The target is a phosphoribosylanthranilate isomerase from Cytophagia, or possibly one domain of it: MRIIIMSLKCFVKVGSVNNLSDARYFSAMNVNLLGFKLMDKNEDSITLESLNEIKNWISGVEIIGEFGNSNINYINGFIKNFSFDYIQVNYPCLIEDVEFDKNKVILNINEFKKINPENILDDLLVNYKDVFLINIDFKNEESLILLNKLFEKNFKVLNGFNHSIPFIKTMINQKKFYGISIKGNNEIRPGYKDYSSFSDVLEFLNETN

The starting design is a 78-residue minibinder: MDDDKILEEIRKALEKLIDRFEPKMTPEEQKEVRRLAMMFLAFLRLDFRILEKGKRPDYGTAIYLLEQVIEFLRRFER

Predicted complex (target, then binder):
Amino acid sequence: MRIIIMSLKCFVKVGSVNNLSDARYFSAMNVNLLGFKLMDKNEDSITLESLNEIKNWISGVEIIGEFGNSNINYINGFIKNFSFDYIQVNYPCLIEDVEFDKNKVILNINEFKKINPENILDDLLVNYKDVFLINIDFKNEESLILLNKLFEKNFKVLNGFNHSIPFIKTMINQKKFYGISIKGNNEIRPGYKDYSSFSDVLEFLNETN
Amino acid sequence: MDDDKILEEIRKALEKLIDRFEPKMTPEEQKEVRRLAMMFLAFLRLDFRILEKGKRPDYGTAIYLLEQVIEFLRRFER
Repeated sequence: MRIIIMSLKCFVKVGSVNNLSDARYFSAMNVNLLGFKLMDKNEDSITLESLNEIKNWISGVEIIGEFGNSNINYINGFIKNFSFDYIQVNYPCLIEDVEFDKNKVILNINEFKKINPENILDDLLVNYKDVFLINIDFKNEESLILLNKLFEKNFKVLNGFNHSIPFIKTMINQKKFYGISIKGNNEIRPGYKDYSSFSDVLEFLNETN
Repeated sequence: MDDDKILEEIRKALEKLIDRFEPKMTPEEQKEVRRLAMMFLAFLRLDFRILEKGKRPDYGTAIYLLEQVIEFLRRFER
């Protein structure tokens, strides 16, 4: 066994980042995208000023503004004042009203029980075909079904719902997803972080050819 | 001058150092110290990238991780 300089063998998005320590850790681990919480009326969300400050201490990653269910005027206000590489919004969202390139939008699907699977596929094909990525961010028996259906329709899909190493290994081998989406850990208490669950995933992905 | 080359030379030097202690370590201990060294190199690479952008890096995390590698190896100095 030898020391390996971090190089990840699949695409990795880390979302829900709201602090410098997490941003630096995941940047150092060479993940592809960092998503920062910028949601309206959310106590864990950061300000634009904080994001600009954090940006000075990270490099080698692309920055997502994560707006959840925020209204479009709120989102457009941030877009005017920061050069995001991507934005993430929750399905459904009138992305034609968002003042941002549709091919740099990440669509987060975090609730499924309100929507018939066939109806969501039709809506995605009609109204969301041009988005960069679709993240499946709910965990039930429909999560994998939706991932497979979206893959069959040539969407780029992130696994946001099952981070067990056997599952990730199977999906990489079958080439049935674009990558994985994990969330930055909220502090359990001030100054305390537990990276252990994602450390194993990142180490698995950091294998030499 | 190339940061990737510098990182590779540091990786090689750390590997040689850790190899000198390897006969005293369990396989699990070998894996742990190499994980710490990997984390050190990852944060050092981040600091080099920040410096390359013309900004002042904070080397504190990389220094701390190198100290953790050294402290780990102290267990086996006898």

The site combines the target's N-terminal stretch, Met1 to Met6, with a helical patch around Arg24 and Ala28 and the segment from Asn56 to Gly60. The binder's first helix meets the N-terminus, while its second helix and the following loop span the site. All structures and binding effects here are computed predictions, not experimental findings.

Problem: Could Arg35His/Asp47Gln/Ile50Val give the binder a tighter predicted hold?

Solution: No, a far looser one, with no reliable placement on the target. On the binder's second helix, Asp47 originally forms a salt bridge with target Arg24, Ile50 rests against Trp57 and Ile58, and Arg35 grazes Glu203. Losing the charge pair and trimming the hydrophobic contact could both matter.

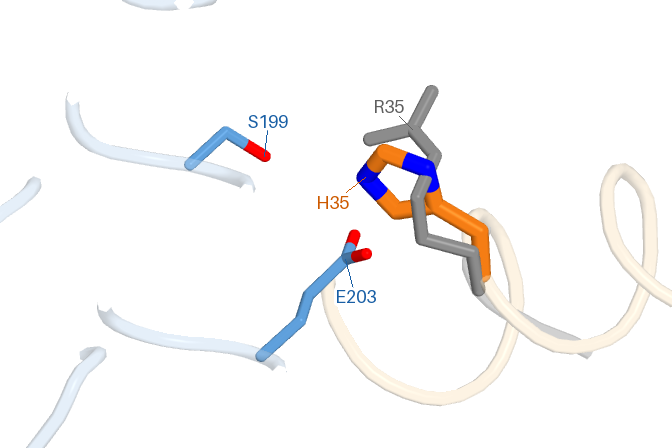
Arg35His near target Ser199 and Glu203, overlaid on the earlier pose, with the old side chain gray, the new one orange and target residues blue. These views use one predicted model apiece and draw its polar contacts as dashes; some don't hold up in repeat predictions, and the text doesn't count them.

Problem: Should I expect Phe43Tyr/Lys55Arg to boost binding?

Solution: Yes, a boost is predicted, and this becomes the best design so far. Tyr43 keeps the ring's contacts with target Arg24, Tyr25 and Ala28, adding a hydroxyl that may suit this partly polar patch. In the binder's loop, Arg55 lies against target Asn56 where lysine made a hydrogen bond. The contacts do not reveal which replacement helps.

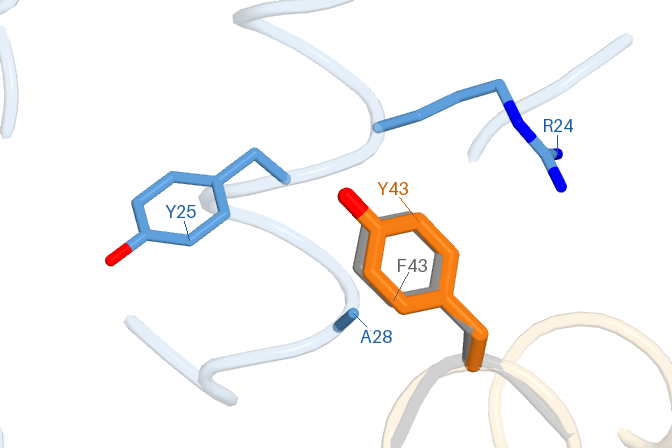
Phe43Tyr beside target Arg24, Tyr25 and Ala28.

Problem: In what direction, if any, would Ala37Ile/Asp47Thr/Arg55Glu move predicted binding?

Solution: Sharply downward. Thr47 gives up the salt bridge to target Arg24, Glu55 only brushes Asn56, and Ile37, though larger than alanine, loses contact with Ile3. Both variants that remove the charge at binder position 47 fare badly, suggesting it matters, although neither isolates it.

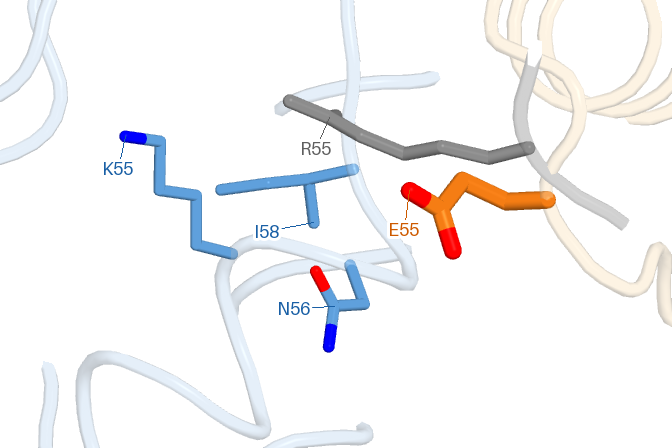
Arg55Glu near target Lys55, Asn56 and Ile58.

Problem: Does Arg11Ile/Arg45Phe/Ile50Leu enhance binding in the model?

Solution: No, it greatly reduces it. Binder Arg45 hydrogen-bonds to the backbone of target Met6 and lies against Asn30, whereas phenylalanine cannot make that bond and hardly reaches Asn30. Ile11 keeps its contacts with target Ile3 and Ile5, and Leu50 adds Ser59 to Trp57 and Ile58, so position 45 is the likeliest source of trouble.

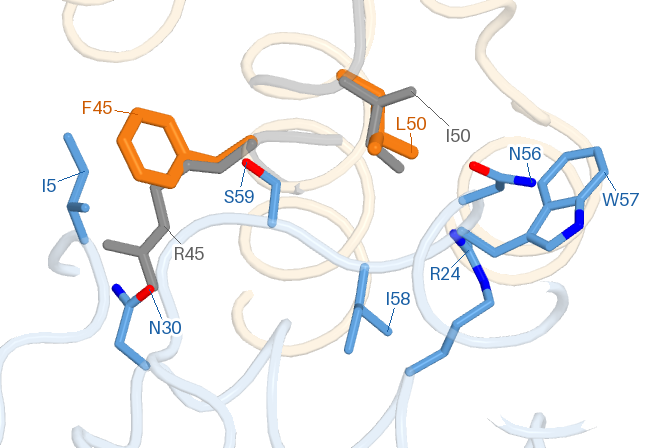
Ile50Leu and Arg45Phe with target Ile5, Asn30, Trp57, Ile58 and Ser59.

Problem: How is the computed thermodynamic favourability of binding affected by Leu41Phe/Tyr43Phe/Arg49Lys?

Solution: It goes down. Locally little seems amiss: Phe41 gains firmer contact with target Ile5, Phe43 keeps the same neighbours, and Lys49 still hydrogen-bonds to Asn30. Elsewhere, binder Arg34 and Met38 lose contacts with the target's N-terminal stretch. The missing hydroxyl at 43 may contribute, but the cause is unclear.

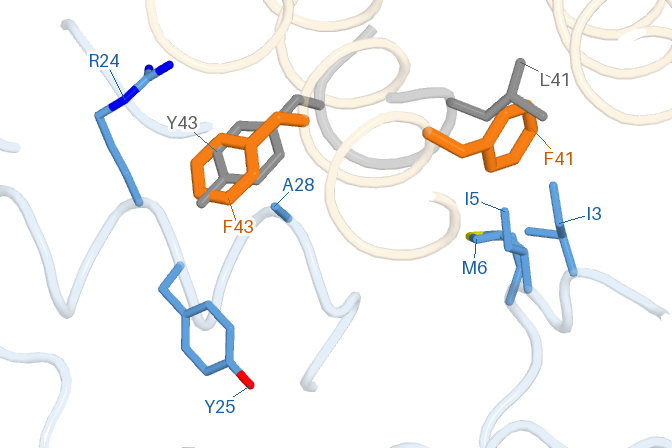
Tyr43Phe and Leu41Phe with target Ile3, Ile5, Arg24, Tyr25 and Ala28.

Problem: Could Met39Glu/Arg45Lys tighten the modelled hold on the target?

Solution: No, it loosens. Binder Met39 nestles against target Tyr25 and Met29, a greasy surface that glutamate scarcely touches. Lys45 keeps the positive charge but loses the Met6 backbone bond and the Asn30 contact, hinting that arginine's reach and shape count for more than its charge.

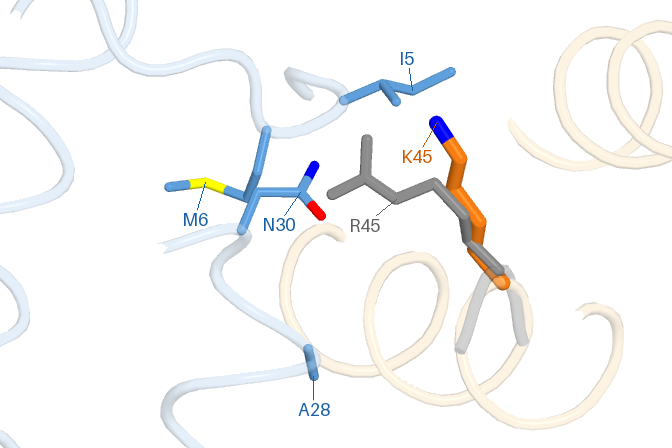
Arg45Lys among target Ile5, Met6, Ala28 and Asn30.

Problem: Should I expect a boost in binding from Leu7Trp/Arg45Lys/Leu46Gln?

Solution: No, expect a steep decline. Binder Leu46 sits centrally among target Arg24, Ser27, Ala28, Ile58 and Ser59. Polar glutamine keeps only Ile58 and a new hydrogen bond to the Ser59 backbone, while Lys45 finds no lasting partner. On the first helix, Trp7 gains contact with target Ile5, apparently too little to compensate.

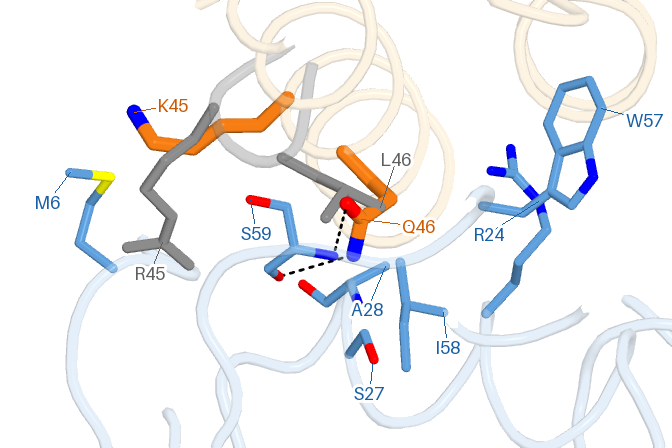
Leu46Gln and Arg45Lys with target Met6, Arg24, Ser27, Ala28, Ile58 and Ser59.

Problem: Which way, if any, would Met38Leu/Ala42Trp move predicted binding?

Solution: Far downward. Binder Ala42 sits against target Ala28, and tryptophan extends to Met29 and Asn206. Meanwhile Leu38 meets Ile3 instead of Met6, and binder Arg45 loses its bond to the Met6 backbone. The bulky ring plausibly disturbs a close fit between the helices, despite touching more of the target.

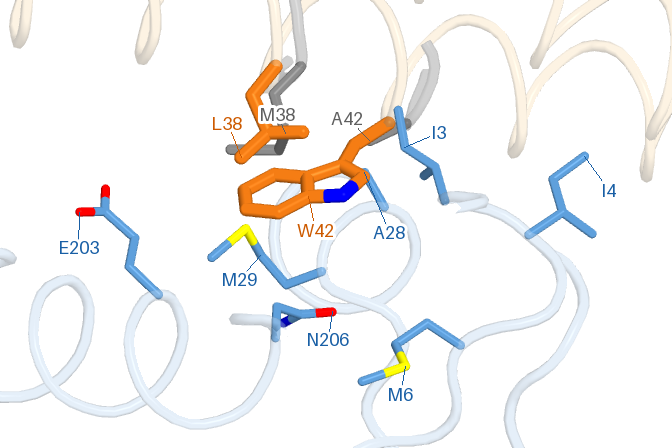
Ala42Trp and Met38Leu with target Ile3, Met6, Ala28, Met29 and Asn206.

Problem: Does the Leu41Phe/Leu46Asp/Ile50Leu variant enhance modelled binding?

Solution: No, it reduces it severely, and no dependable arrangement of the complex emerges. Aspartate puts a short, charged side chain where binder Leu46 was surrounded by target residues, and stripping water from a carboxylate is costly. That is the likeliest explanation, though the replacements facing target Ile5 and Trp57 may share the blame.

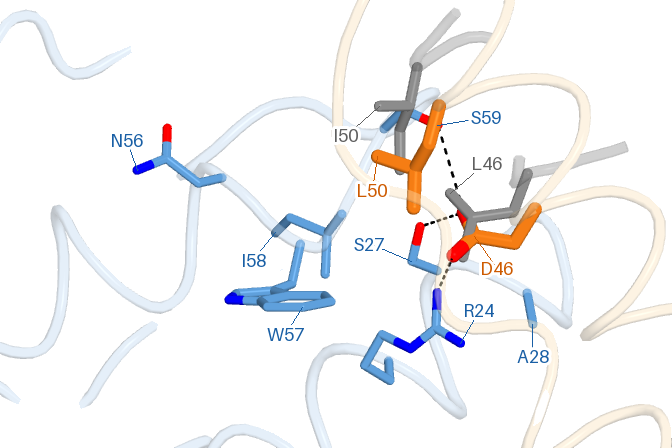
Leu46Asp and Ile50Leu with target Arg24, Ser27, Ala28, Trp57 and Ile58.

Problem: What does Leu7Ile/Glu8Arg/Arg49Lys do to the computed favourability of binding?

Solution: It is about the same, so the best design so far stands. Ile7 makes firmer contact with target Ile5, while Arg8 stays as peripheral as glutamate was. Lys49 loses the hydrogen bond to target Asn30, so that bond seems dispensable here, or is offset by gains such as a salt bridge from binder Glu15 to target Arg2.

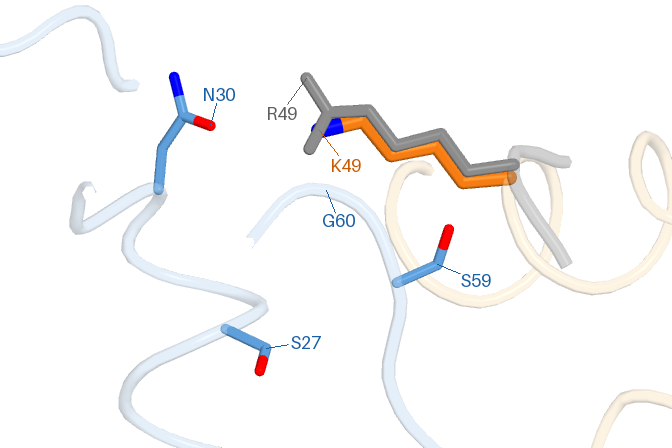
Arg49Lys near target Ser27, Asn30, Ser59 and Gly60.

Problem: Could Leu7Tyr/Met38Val/Tyr43Ile give a tighter predicted hold?

Solution: No, a much looser one. Ile43 retains target Arg24 but loses Tyr25 and Ala28, suggesting that a flat ring covers this patch better than a branched chain. Val38 trades target Met6 for Ile5 and Met29, and Tyr7, like leucine, only skims Ile5.

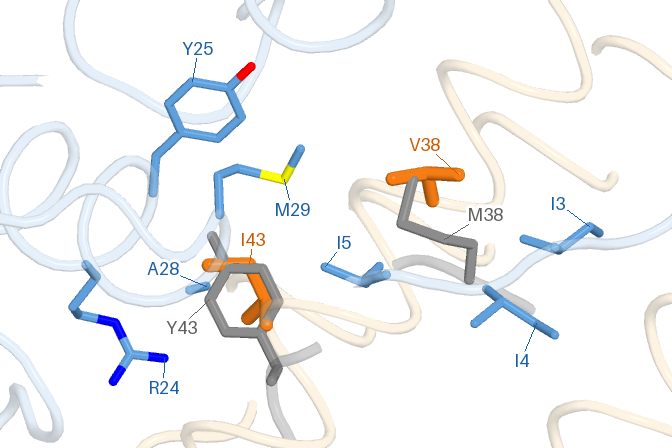
Met38Val and Tyr43Ile with target Ile5, Arg24, Tyr25, Ala28 and Met29.

Problem: Should I expect Glu15Ala/Tyr43Phe/Arg49Gln to boost binding?

Solution: No, a decline is predicted. On the first helix, alanine cannot make Glu15's hydrogen bond to the backbone of target Ile3, and Gln49 loses the bond to Asn30. Phe43 keeps its neighbours. Both returns to phenylalanine fare worse, which is consistent with a preference for tyrosine without proving it.

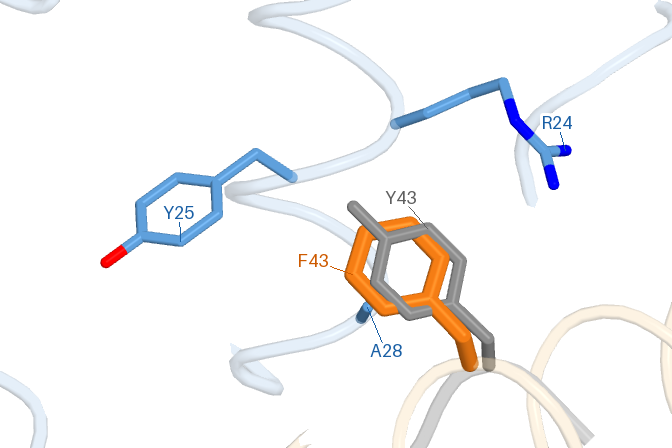
Tyr43Phe against target Arg24, Tyr25 and Ala28.

Problem: In what direction, if any, would Asp4Ala/Met38Leu/Arg56Glu move predicted binding?

Solution: Upward, and this becomes the best design so far. The replaced positions explain little: residue 4 has no lasting target contact, Leu38 meets Met6 as methionine did, and loop residue 56 still just brushes Trp57. The first helix appears to settle differently, with binder Leu7 gaining target Ile5, and Glu15 and Ile18 gaining Met1. Leucine at 38 is evidently acceptable, which points to tryptophan as the problem in Met38Leu/Ala42Trp.

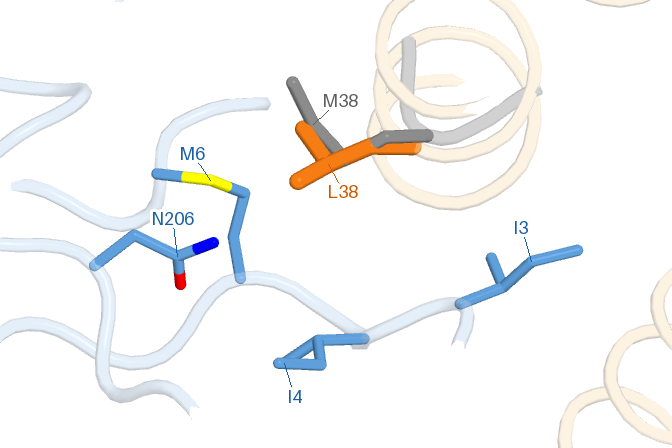
Met38Leu with target Ile3, Ile4, Met6 and Asn206.

Problem: Does Glu22Phe/Ala42Gly/Arg49Gln enhance binding in the model?

Solution: No, it reduces it. Phe22 still touches target Met1 but cannot hydrogen-bond to its backbone as glutamate did. Gly42 lacks the methyl group that met target Ala28 and may also destabilise the helix. Gln49 keeps Ser59 but lets go of Asn30 and Gly60. Any of these losses could contribute.

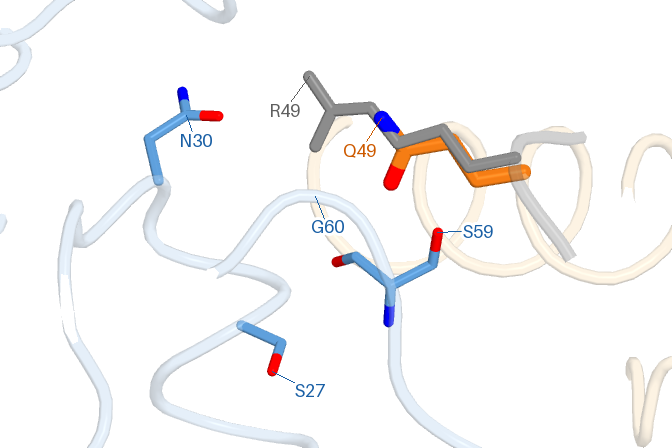
Arg49Gln beside target Ser27, Asn30, Ser59 and Gly60.

Problem: How is the computed favourability of binding affected by Ala42Val/Arg55Thr?

Solution: It falls. Val42 still meets target Ala28, but its branched side chain is less suited to a helix and may crowd the fit. Short Thr55 largely gives up arginine's contacts with target Asn56 and Trp57. Larger and smaller residues at 42 have all appeared in poorer variants, suggesting alanine is a good size.

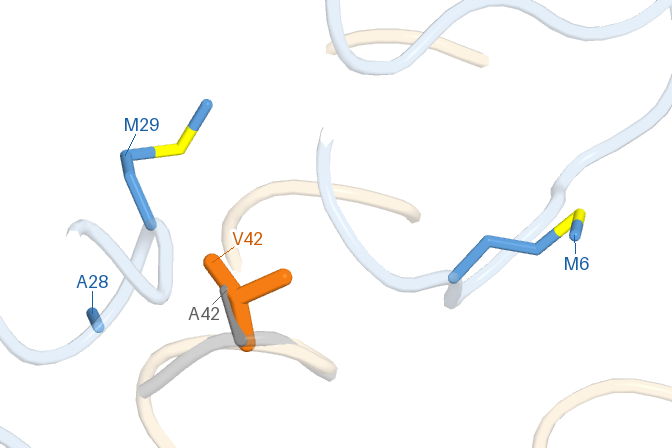
Ala42Val with target Met6, Ala28 and Met29.

Problem: Could Arg11Lys/Arg45Met/Glu56Trp tighten the predicted hold?

Solution: No, it becomes far looser. Lys11 loses arginine's hydrogen bond to the target Ile3 backbone, along with its Ile3 and Ile5 packing. Met45 touches Ile5 but cannot replace the bonds to the Met6 and Ala28 backbones, and Trp56 remains peripheral. Losing backbone anchors on both binder helices probably explains the drop.

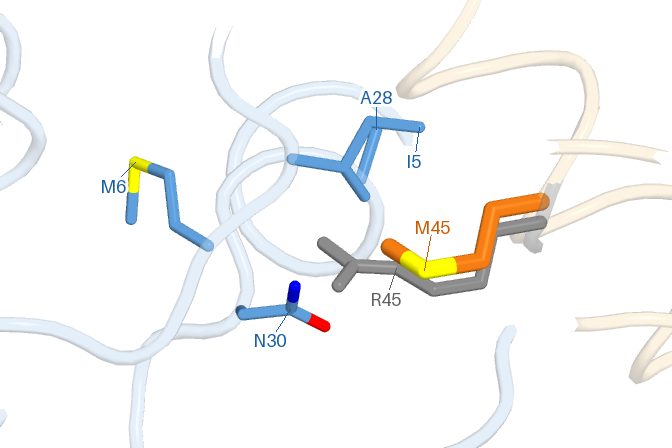
Arg45Met among target Ile5, Met6, Ala28 and Asn30.

Problem: Should I expect stronger binding from Ala37Asn/Arg45Glu?

Solution: No, expect little change, and the best design so far stays. Asn37 loses target Ile3, but the binder shifts, and Glu45 lies against Arg2 and Ile4 while hydrogen-bonding to the backbones of Ile3 and Ile4. Position 45 may therefore need backbone hydrogen bonds more than a particular charge: the phenylalanine, lysine and methionine variants all lack them.

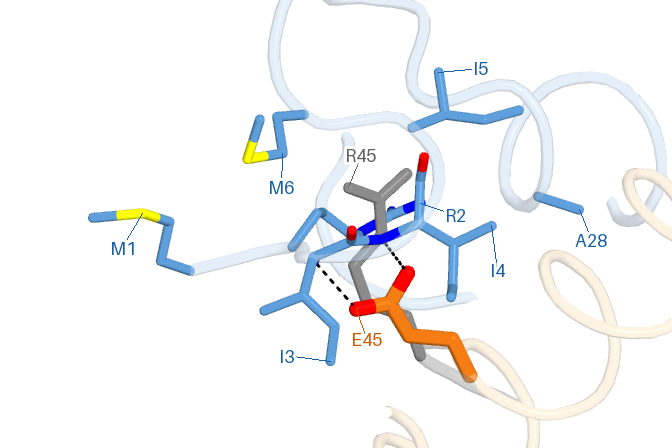
Arg45Glu with target Arg2, Ile3, Ile4 and Met6.

Problem: Which way, if any, would Leu7His/Lys53Leu move modelled binding?

Solution: Steeply downward. The more polar His7 loses leucine's contact with target Ile5, and binder Arg11, Glu15 and Ile18 also lose contacts with the target's N-terminal stretch. Position 53, on the second helix, only grazes target Ser59 either way. A loosened first helix is a plausible cause, though the replacements are not tested separately.

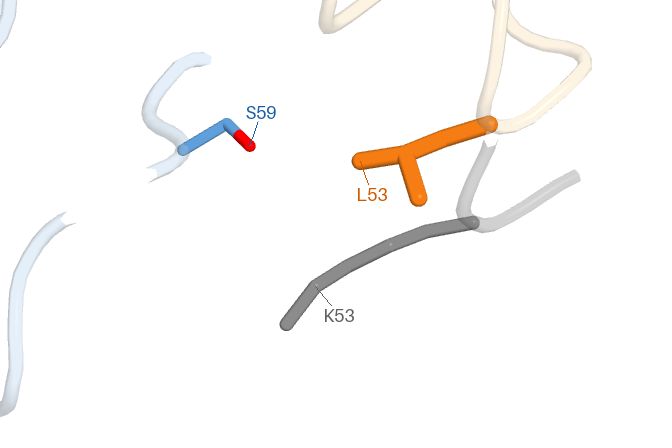
Lys53Leu near target Ser59.

The best design overall carries Asp4Ala/Met38Leu/Phe43Tyr/Lys55Arg/Arg56Glu, and is predicted to bind far better than the start, with a confidently modelled interface: MDDAKILEEIRKALEKLIDRFEPKMTPEEQKEVRRLALMFLAYLRLDFRILEKGREPDYGTAIYLLEQVIEFLRRFER

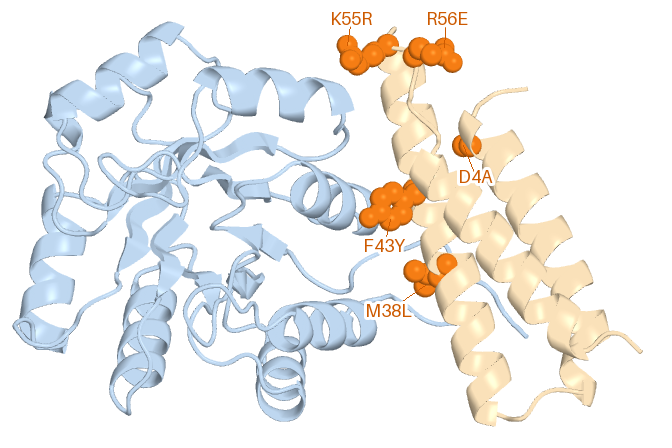
The final complex, with the target pale blue, the binder pale orange and side chains that differ from the start as orange spheres.

The predictions favour a close-fitting second helix, though every inference here comes from combined replacements. It carries a small Ala42 against target Ala28, an aromatic residue at 43, preferably tyrosine, over Arg24 and Tyr25, and hydrophobic Leu46 and Ile50 reaching towards Ile58 and Trp57. Around these, binder Asp47 pairs with target Arg24, Arg45 bonds to the Met6 and Ala28 backbones, and the long Arg55 covers Asn56 and Trp57. Arg49 reaches target Asn30 but seems more negotiable.

The target's N-terminal stretch appears to want both hydrophobic cover, from binder Leu7, Ile18, Ala37 and Leu38, and partners for its backbone, from Arg11, Asp19 and Glu22. The predictions argue against bulk at 42, polar residues at 46, removing the charge at 47, and any replacement at 45 that leaves it without a backbone hydrogen bond.